Researcher: The target is ribosome modulation factor: MPRQNGLGWDLESLSRAYRQGYAAGYIGMARDRCPYRGDVVVSAWEAGWEDGAITLAEAHKVERVRIA

The starting binder is a nanobody: QVQLVESGGGSVQAGGSLRLSCAASGNSYSLPIMGWFRQGPGKEREGVASIIRKNGATYYTDSVKGRFTISQDNAKNTIYLQMNSLKPEDTAMYFCAGVTVFLTPSGRIIENYYWGRGTQVTVSS

Folding the sequences together gives this model.
């Protein structure tokens, strides 16, 4: 059976995973709580998680958040 | 606003090569995910390759693996698509796409999608 998971790298699917990861990282969720399977979507979620965690850490440093 | 500008399209014989470029301009915000899509005659738009800029992960649709390479310029919001061993079925309008994700002042996480106007690639047999 040839590999057919084109859904994993569709821009919309990767964006959704990235955003979900970002949200998870921002609330301090553990990195290993990624709900996805498949290298593409997991990579997107983890990148989002890292960026969300950075945003959380920056918010703590300045005691202000909610800056876009 | 982010604006995506593709370049590098054209006509080539089967077996030839082309290199597409996509430069992002506008706000200085990073585009964490970028990719290439294509739409051939009478077909729906399909993903070709994508890159997650933070970790460099790259992914390809099966029909282009080993022939196409997506890459990026770390200094700029620019991606490339090196297309080798081109086939007539690669004939399509190629679109660059990108995503921004940011936190609003109200604490919401917003994503925006950006698409270029496309560049035509025509491969004759």
């Amino acid at each position: 059976m040839p590999r057919q998971n084109g859904l994993g790298w569709d821009l919309e699917s990767l964006s959704r995973a990235y955003r979900q990861g970002y949200a998870a990282g921002y609330i301090g969720m553990a990195r290993d709580r990624c709900p996805y399977r498949g290298d593409v979507v997991v990579s997107a979620w983890e990148a989002g998680w890292e960026d969300g965690a950075i945003t959380l850490a920056e918010a703590h440093k300045v005691e202000r958040v909610r800056i876009a | 606003q982010v604006q995506l500008v593709e370049s590098g399209g054209g006509s080539v014989q089967a077996g030839g090569s082309l290199r597409l470029s996509c430069a992002a301009s506008g706000n200085s915000y990073s585009l964490p995910i970028m990719g290439w899509f294509r739409q051939g005659p009478g077909k729906e738009r399909e993903g070709v390759a994508s890159i997650i800029r933070k970790n460099g992960a790259t992914y390809y649709t099966d029909s282009v693996k080993g022939r196409f390479t997506i890459s990026q310029d770390n200094a700029k919001n620019t991606i490339y698509l090196q297309m080798n061993s081109l086939k007539p079925e690669d004939t399509a309008m190629y679109f660059c796409a990108g995503v921004t994700v940011f936190l609003t002042p109200s604490g919401r996480i917003i994503e925006n999608y950006y698409w270029g106007r496309g560049t035509q690639v025509t491969v004759s047999s």

Where do they meet?

Modeller: The structures and binding outcomes here are all predictions, not measurements. The binder's CDR3 loop lies along the target helix spanning Leu11 to Tyr26, CDR1 meets Leu14 and Tyr18, and CDR2 reaches another helix, from Val40 to Asp51. Numbering is sequential along each chain, without an antibody scheme. Replaced residues are always the binder's and their contacts the target's. The best design so far is the template.

Researcher: Glu111 and Tyr113 both hydrogen-bond to target Ser15; the former also touches Arg19, the latter Leu11 and Glu12. With Glu111 to Asp and Tyr113 to Phe, does the variant bind more tightly than the template?

Modeller: No, about as tightly in the prediction, so the template stays. Asp111 keeps its hydrogen bond and adds a salt bridge to Arg19, perhaps offsetting the bond lost with the tyrosine hydroxyl.

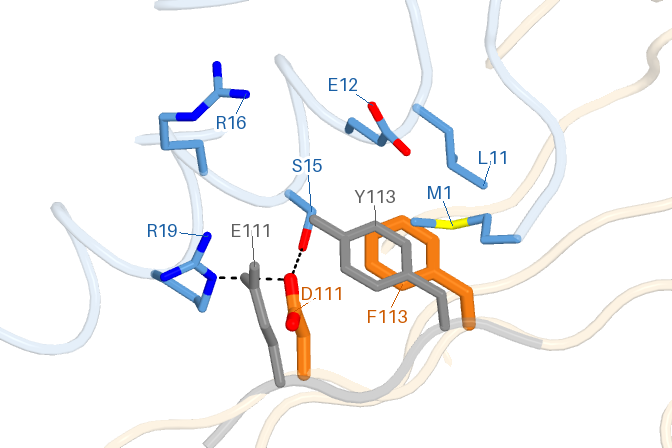
Glu111 to Asp and Tyr113 to Phe, old side chains gray and new orange, with target Leu11, Ser15 and Arg19 in blue. These views use one predicted model apiece and draw its polar contacts as dashes; the text follows the consensus of the predictions, so the two can differ.

Researcher: Ala97 grazes target Leu11, and Leu103 rests against Tyr26. Do Ala97 to Gly and Leu103 to Ile make a weaker or stronger partner?

Modeller: Weaker, the prediction suggests. Both contacts persist and binder Glu111 gains a salt bridge to Arg19, so the contacts don't explain the loss.

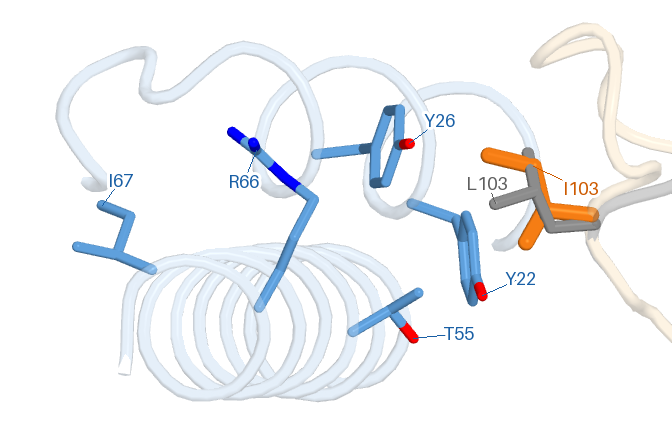
Leu103 to Ile, with target Tyr22 and Tyr26.

Researcher: Ile52 lies against target Ser43 and Ala44. Is Ile52 to Phe, with Leu103 to Tyr beside Tyr26, predicted to be an improvement?

Modeller: No, a large step backward, with no reliable placement of the binder. One or both rings may be too bulky.

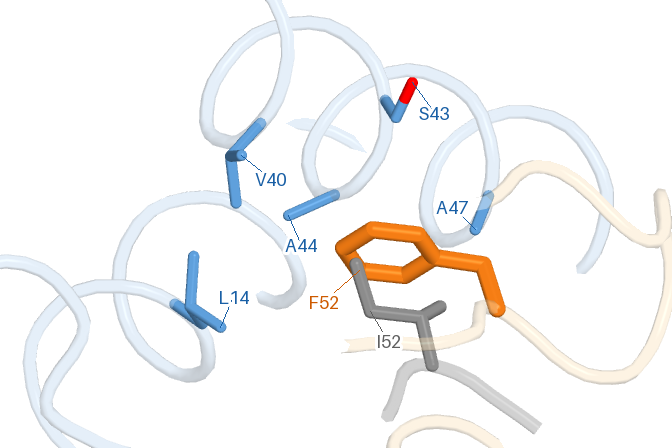
Ile52 to Phe, with target Ser43 and Ala44.

Researcher: Val101 touches target Tyr18 and Tyr22, Glu111 meets Ser15 and Arg19, and Pro105 and Gly107 lack steady contacts. After Val101 to Asn, Pro105 to Thr, Gly107 to Glu and Glu111 to Tyr, does the binder attach better?

Modeller: No, it is predicted to attach far less well, and its position is uncertain. Polar asparagine may suit the aromatic patch poorly, though any of the four could contribute.

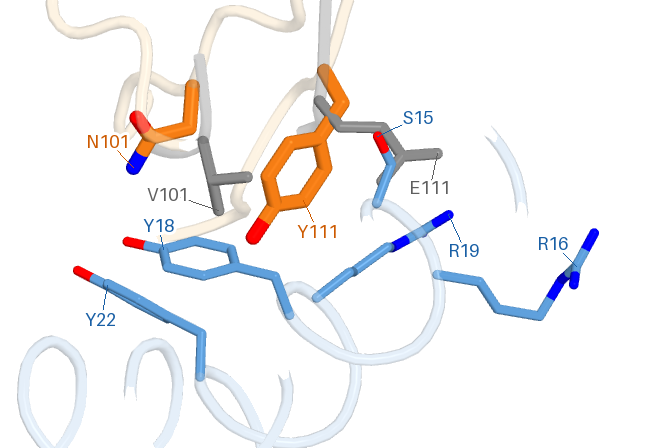
Glu111 to Tyr and Val101 to Asn, with target Tyr18, Arg19 and Tyr22.

Researcher: Ile52 to Val trims the side chain against target Ser43 and Ala44, while Thr58 to Ala changes one with no stable contact. How does this variant stack up?

Modeller: Ahead on predicted binding, so it becomes the template. Val52 keeps only Ala44, and Ala58 brushes Val40. Binder Ala57 now meets Val40, while Lys54 gains a salt bridge to Glu50 and loses packing against Asp51. Smaller side chains may let CDR2 settle better.

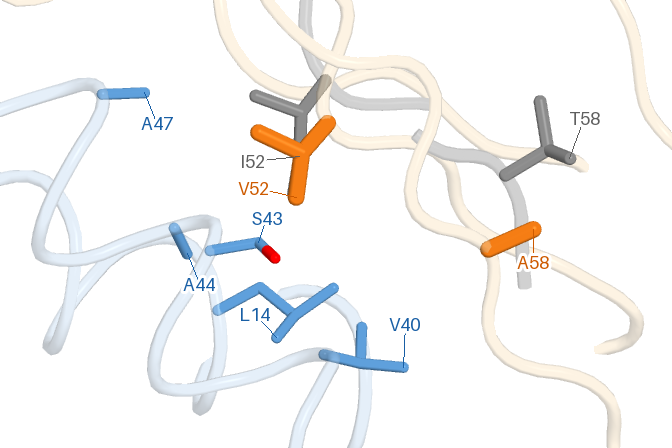
Ile52 to Val and Thr58 to Ala, with target Val40, Ser43 and Ala44.

Researcher: Pro32 touches target Tyr18, Leu103 touches Tyr26, and Glu111 and Tyr113 bond to Ser15. Do Pro32 to Glu, Leu103 to Ile, Glu111 to Ser and Tyr113 to Ile tighten binding?

Modeller: No, computed binding is much looser, with no dependable pose. Replacing both partners of Ser15 is one possible cause.

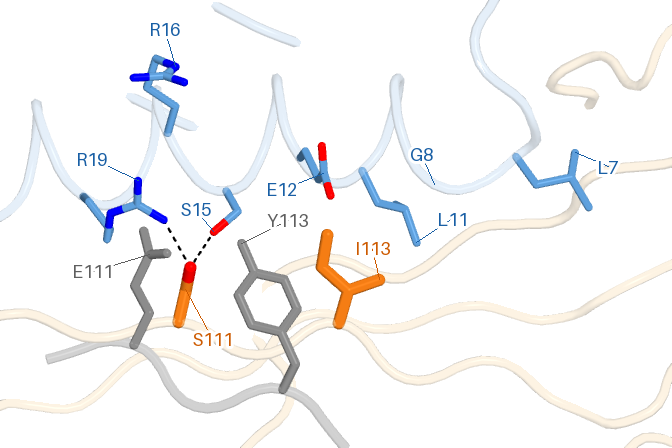
Glu111 to Ser and Tyr113 to Ile, with target Leu11, Ser15 and Arg19.

Researcher: Neither Ser28 nor Phe102 steadily touches the target. Do Ser28 to Ala and Phe102 to Tyr make a weaker or stronger partner?

Modeller: Apparently neither, as modelled, and the template stays. Neither new residue engages the target, which probably explains it, although contacts elsewhere with target Gly6 and Leu7 disappear.

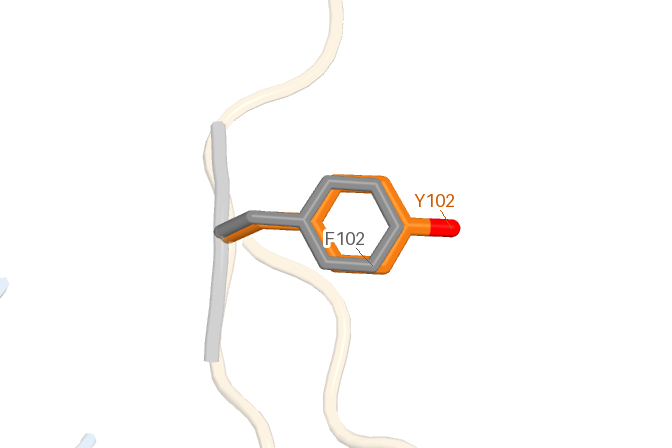
Phe102 to Tyr, with no target residue close enough to draw.

Researcher: Pro32 and Ile33 share target Tyr18, and Ile33 also reaches Leu11 and Leu14. Are Pro32 to Met and Ile33 to Val a predicted improvement?

Modeller: No, a big step backward, without a trustworthy pose. Methionine may crowd this hydrophobic patch, or valine may underfill it.

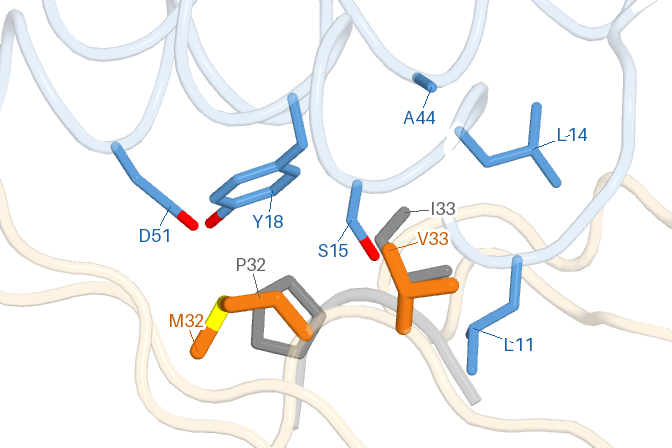
Ile33 to Val and Pro32 to Met, with target Leu11, Leu14 and Tyr18.

Researcher: Take Ile33 to Val on that patch, Leu103 to Asn at target Tyr26, and Glu111 to Thr and Tyr113 to Ser at Ser15. Does the binder attach better?

Modeller: No, far less well in the prediction. Val33 loses Leu11, Asn103 trades Tyr26 for a hydrogen bond to Tyr22, Thr111 keeps only Arg19, and Ser113 has no steady partner. Reduced packing and the lost Ser15 bonds probably add up.

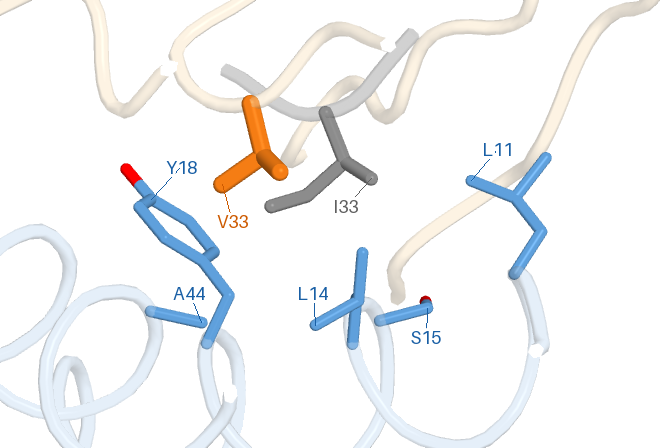
Ile33 to Val, with target Leu11, Leu14 and Tyr18.

Researcher: Asn55 bonds to target Ser43's backbone, Ala58 skims Val40, and Val101 and Leu103 cover Tyr18, Tyr22 and Tyr26. How does a variant with Asn55 to Glu, Ala58 to Ile, Val101 to Ala and Leu103 to Arg compare?

Modeller: Far behind the template on computed binding. Glu55 forms a salt bridge with Arg31 but loses the backbone bond and sits near Glu46 and Glu50, which may repel it. Ala101 keeps both tyrosines and Arg103 hydrogen-bonds to Tyr26, so new polar bonds are no guarantee.

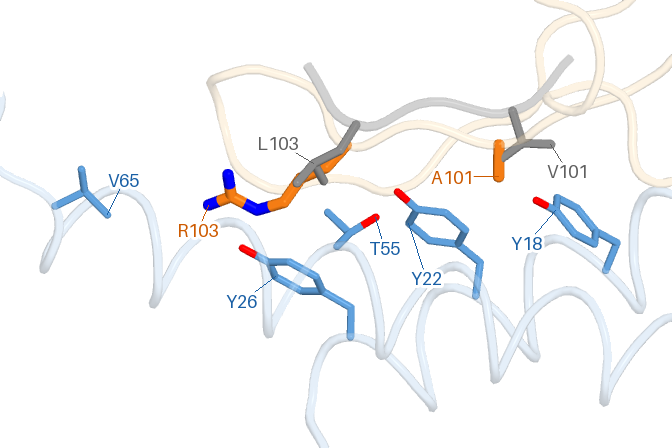
Val101 to Ala and Leu103 to Arg, with target Tyr18, Tyr22 and Tyr26.

Researcher: Ile33 meets target Leu11, Leu14 and Tyr18, Tyr59 touches Asp10, and Glu111 and Tyr113 hold Ser15. Do Ile33 to Val, Tyr59 to Phe, Glu111 to Phe and Tyr113 to Phe give tighter binding?

Modeller: No, predicted binding is far looser. The binder shifts, Val33 loses Leu14, and both Ser15 hydrogen bonds vanish. Phe111 lies against Tyr18, Arg19 and Tyr22, seemingly too little compensation.

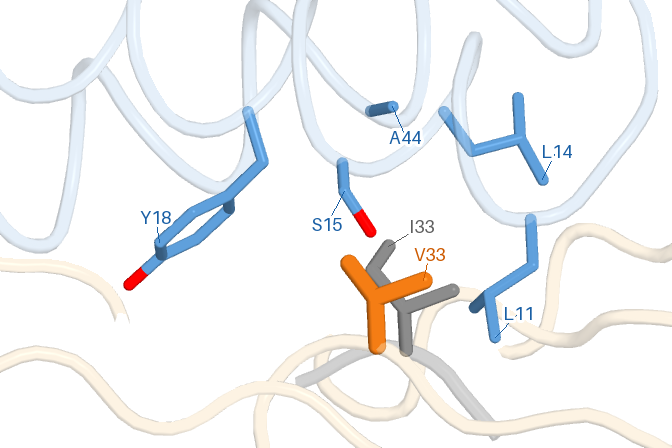
Ile33 to Val, with target Leu14, Ser15 and Tyr18.

Researcher: Pro32 touches target Tyr18; Ser50 grazes Asp10, Leu11 and Leu14; Phe102 has no steady partner; Glu111 meets Ser15 and Arg19. Do Pro32 to Ala, Ser50 to Ile, Phe102 to Tyr and Glu111 to Arg make a weaker or stronger partner?

Modeller: Stronger, by prediction, and all four enter the template. The pose shifts, with Ala32 still on Tyr18 and Tyr102 still free. Ile50 nestles against Trp9 and Leu14, while Arg111 forms a salt bridge with Glu12 despite nearby Arg16. That packing and charge pairing plausibly help, but neither is isolated.

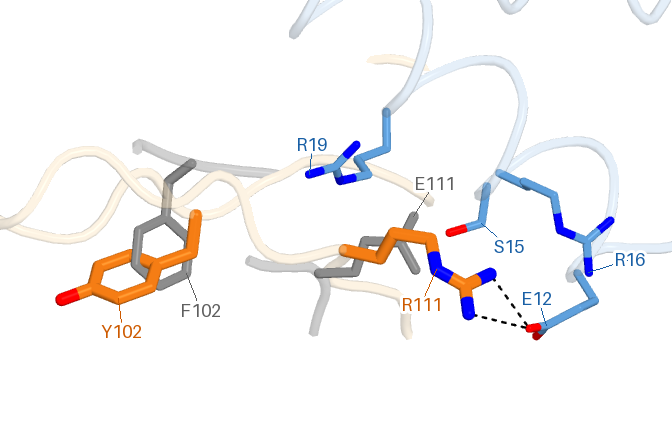
Glu111 to Arg and Phe102 to Tyr, with target Glu12, Arg16 and Arg19.

Researcher: Ile50 now covers target Trp9 and Leu14, Val99 and Val101 flank Tyr18, and Tyr113 bonds to Glu12. Are Ile50 to His, Val99 to Glu, Val101 to Lys and Tyr113 to Phe a predicted improvement?

Modeller: No, a major step backward, with no clear binding position. Burying charges where the valines sat is probably costly.

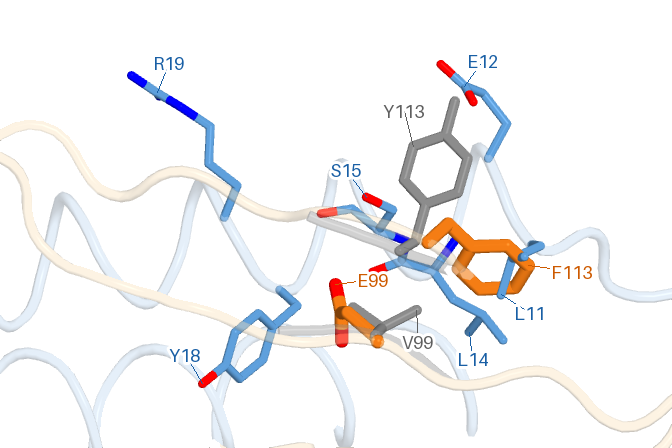
Tyr113 to Phe and Val99 to Glu, laid onto the earlier design's pose, with target Leu11, Glu12 and Tyr18.

Researcher: Ala32 touches target Tyr18, Thr100 just reaches it, Gly56 lacks steady contact, and Arg111 pairs with Glu12. After Ala32 to Gly, Gly56 to Ser, Thr100 to Val and Arg111 to Glu, does the binder attach better?

Modeller: No, modelled attachment is much poorer. Gly32 scarcely reaches Tyr18, and Glu111 loses the salt bridge. Both may matter, though glutamate served in earlier templates.

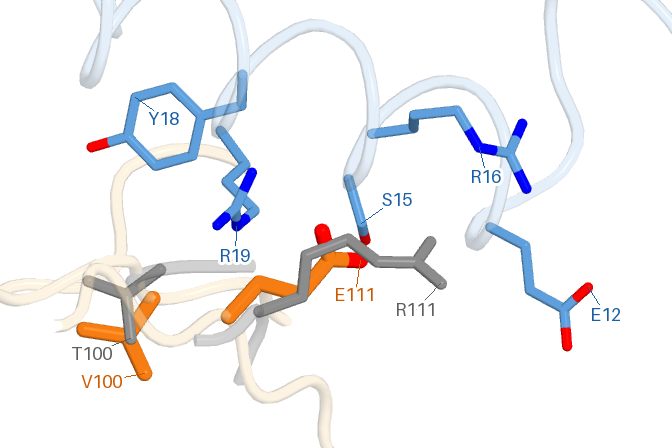
Arg111 to Glu and Thr100 to Val, with target Glu12, Tyr18 and Arg19.

Researcher: Ile50 sits against target Trp9 and Leu14, and Val99 against Leu11, Ser15 and Tyr18. How do Ile50 to Tyr and Val99 to Gly stack up against the template?

Modeller: Far behind on predicted binding, with the pose unresolved. Tyrosine may overfill its space, while glycine may leave a cavity.

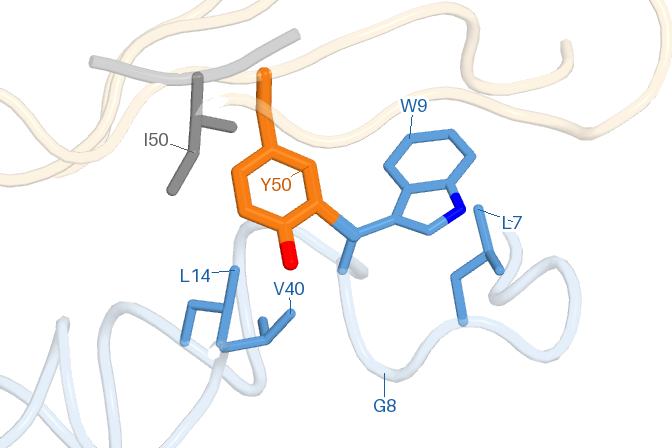
Ile50 to Tyr, with target Trp9 and Leu14.

Researcher: Val101 contacts target Tyr18, Arg19 and Tyr22, and Tyr113 contacts Leu11, Glu12 and Ser15. With Val101 to Phe and Tyr113 to Trp, does the variant bind more tightly?

Modeller: No, far less tightly as computed, and no convincing pose emerges. The larger side chains may not fit against the helix.

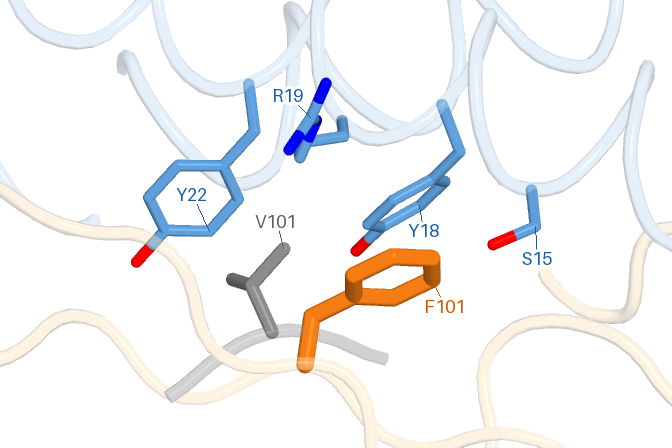
Val101 to Phe, with target Tyr18, Arg19 and Tyr22.

Researcher: Which design is best overall?

Modeller: The one carrying Pro32 to Ala, Ser50 to Ile, Ile52 to Val, Thr58 to Ala, Phe102 to Tyr and Glu111 to Arg. Its predicted binding is far better than the starting design's, with moderate confidence in the interface. Its sequence is: QVQLVESGGGSVQAGGSLRLSCAASGNSYSLAIMGWFRQGPGKEREGVAIIVRKNGAAYYTDSVKGRFTISQDNAKNTIYLQMNSLKPEDTAMYFCAGVTVYLTPSGRIIRNYYWGRGTQVTVSS

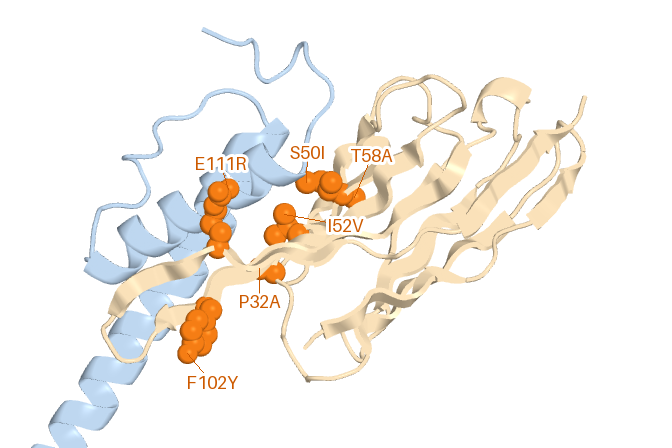
The whole final complex, target pale blue and binder pale orange, with side chains that differ from the start as orange spheres.

Researcher: What does this target want from a binder?

Modeller: The predictions favor moderately sized aliphatic side chains on its hydrophobic surface: binder Ile50 on target Trp9 and Leu14, Ala32 and Ile33 on Tyr18, and Val99, Val101, Leu103 and Ile109 along the stretch from Leu11 to Tyr26. Around these they favor matched polar partners, with binder Arg111 and Tyr113 at target Glu12, Lys54 at Asp51 and Tyr59 at Ser43, plus small residues at binder positions 52 and 58.

They disfavor rings at binder positions 50, 52 and 101, charges at 99 and 101, glycine at 32 or 99, a shorter side chain at 33 or 113, and an acid at 55. These replacements all came in combinations, so each preference remains an inference.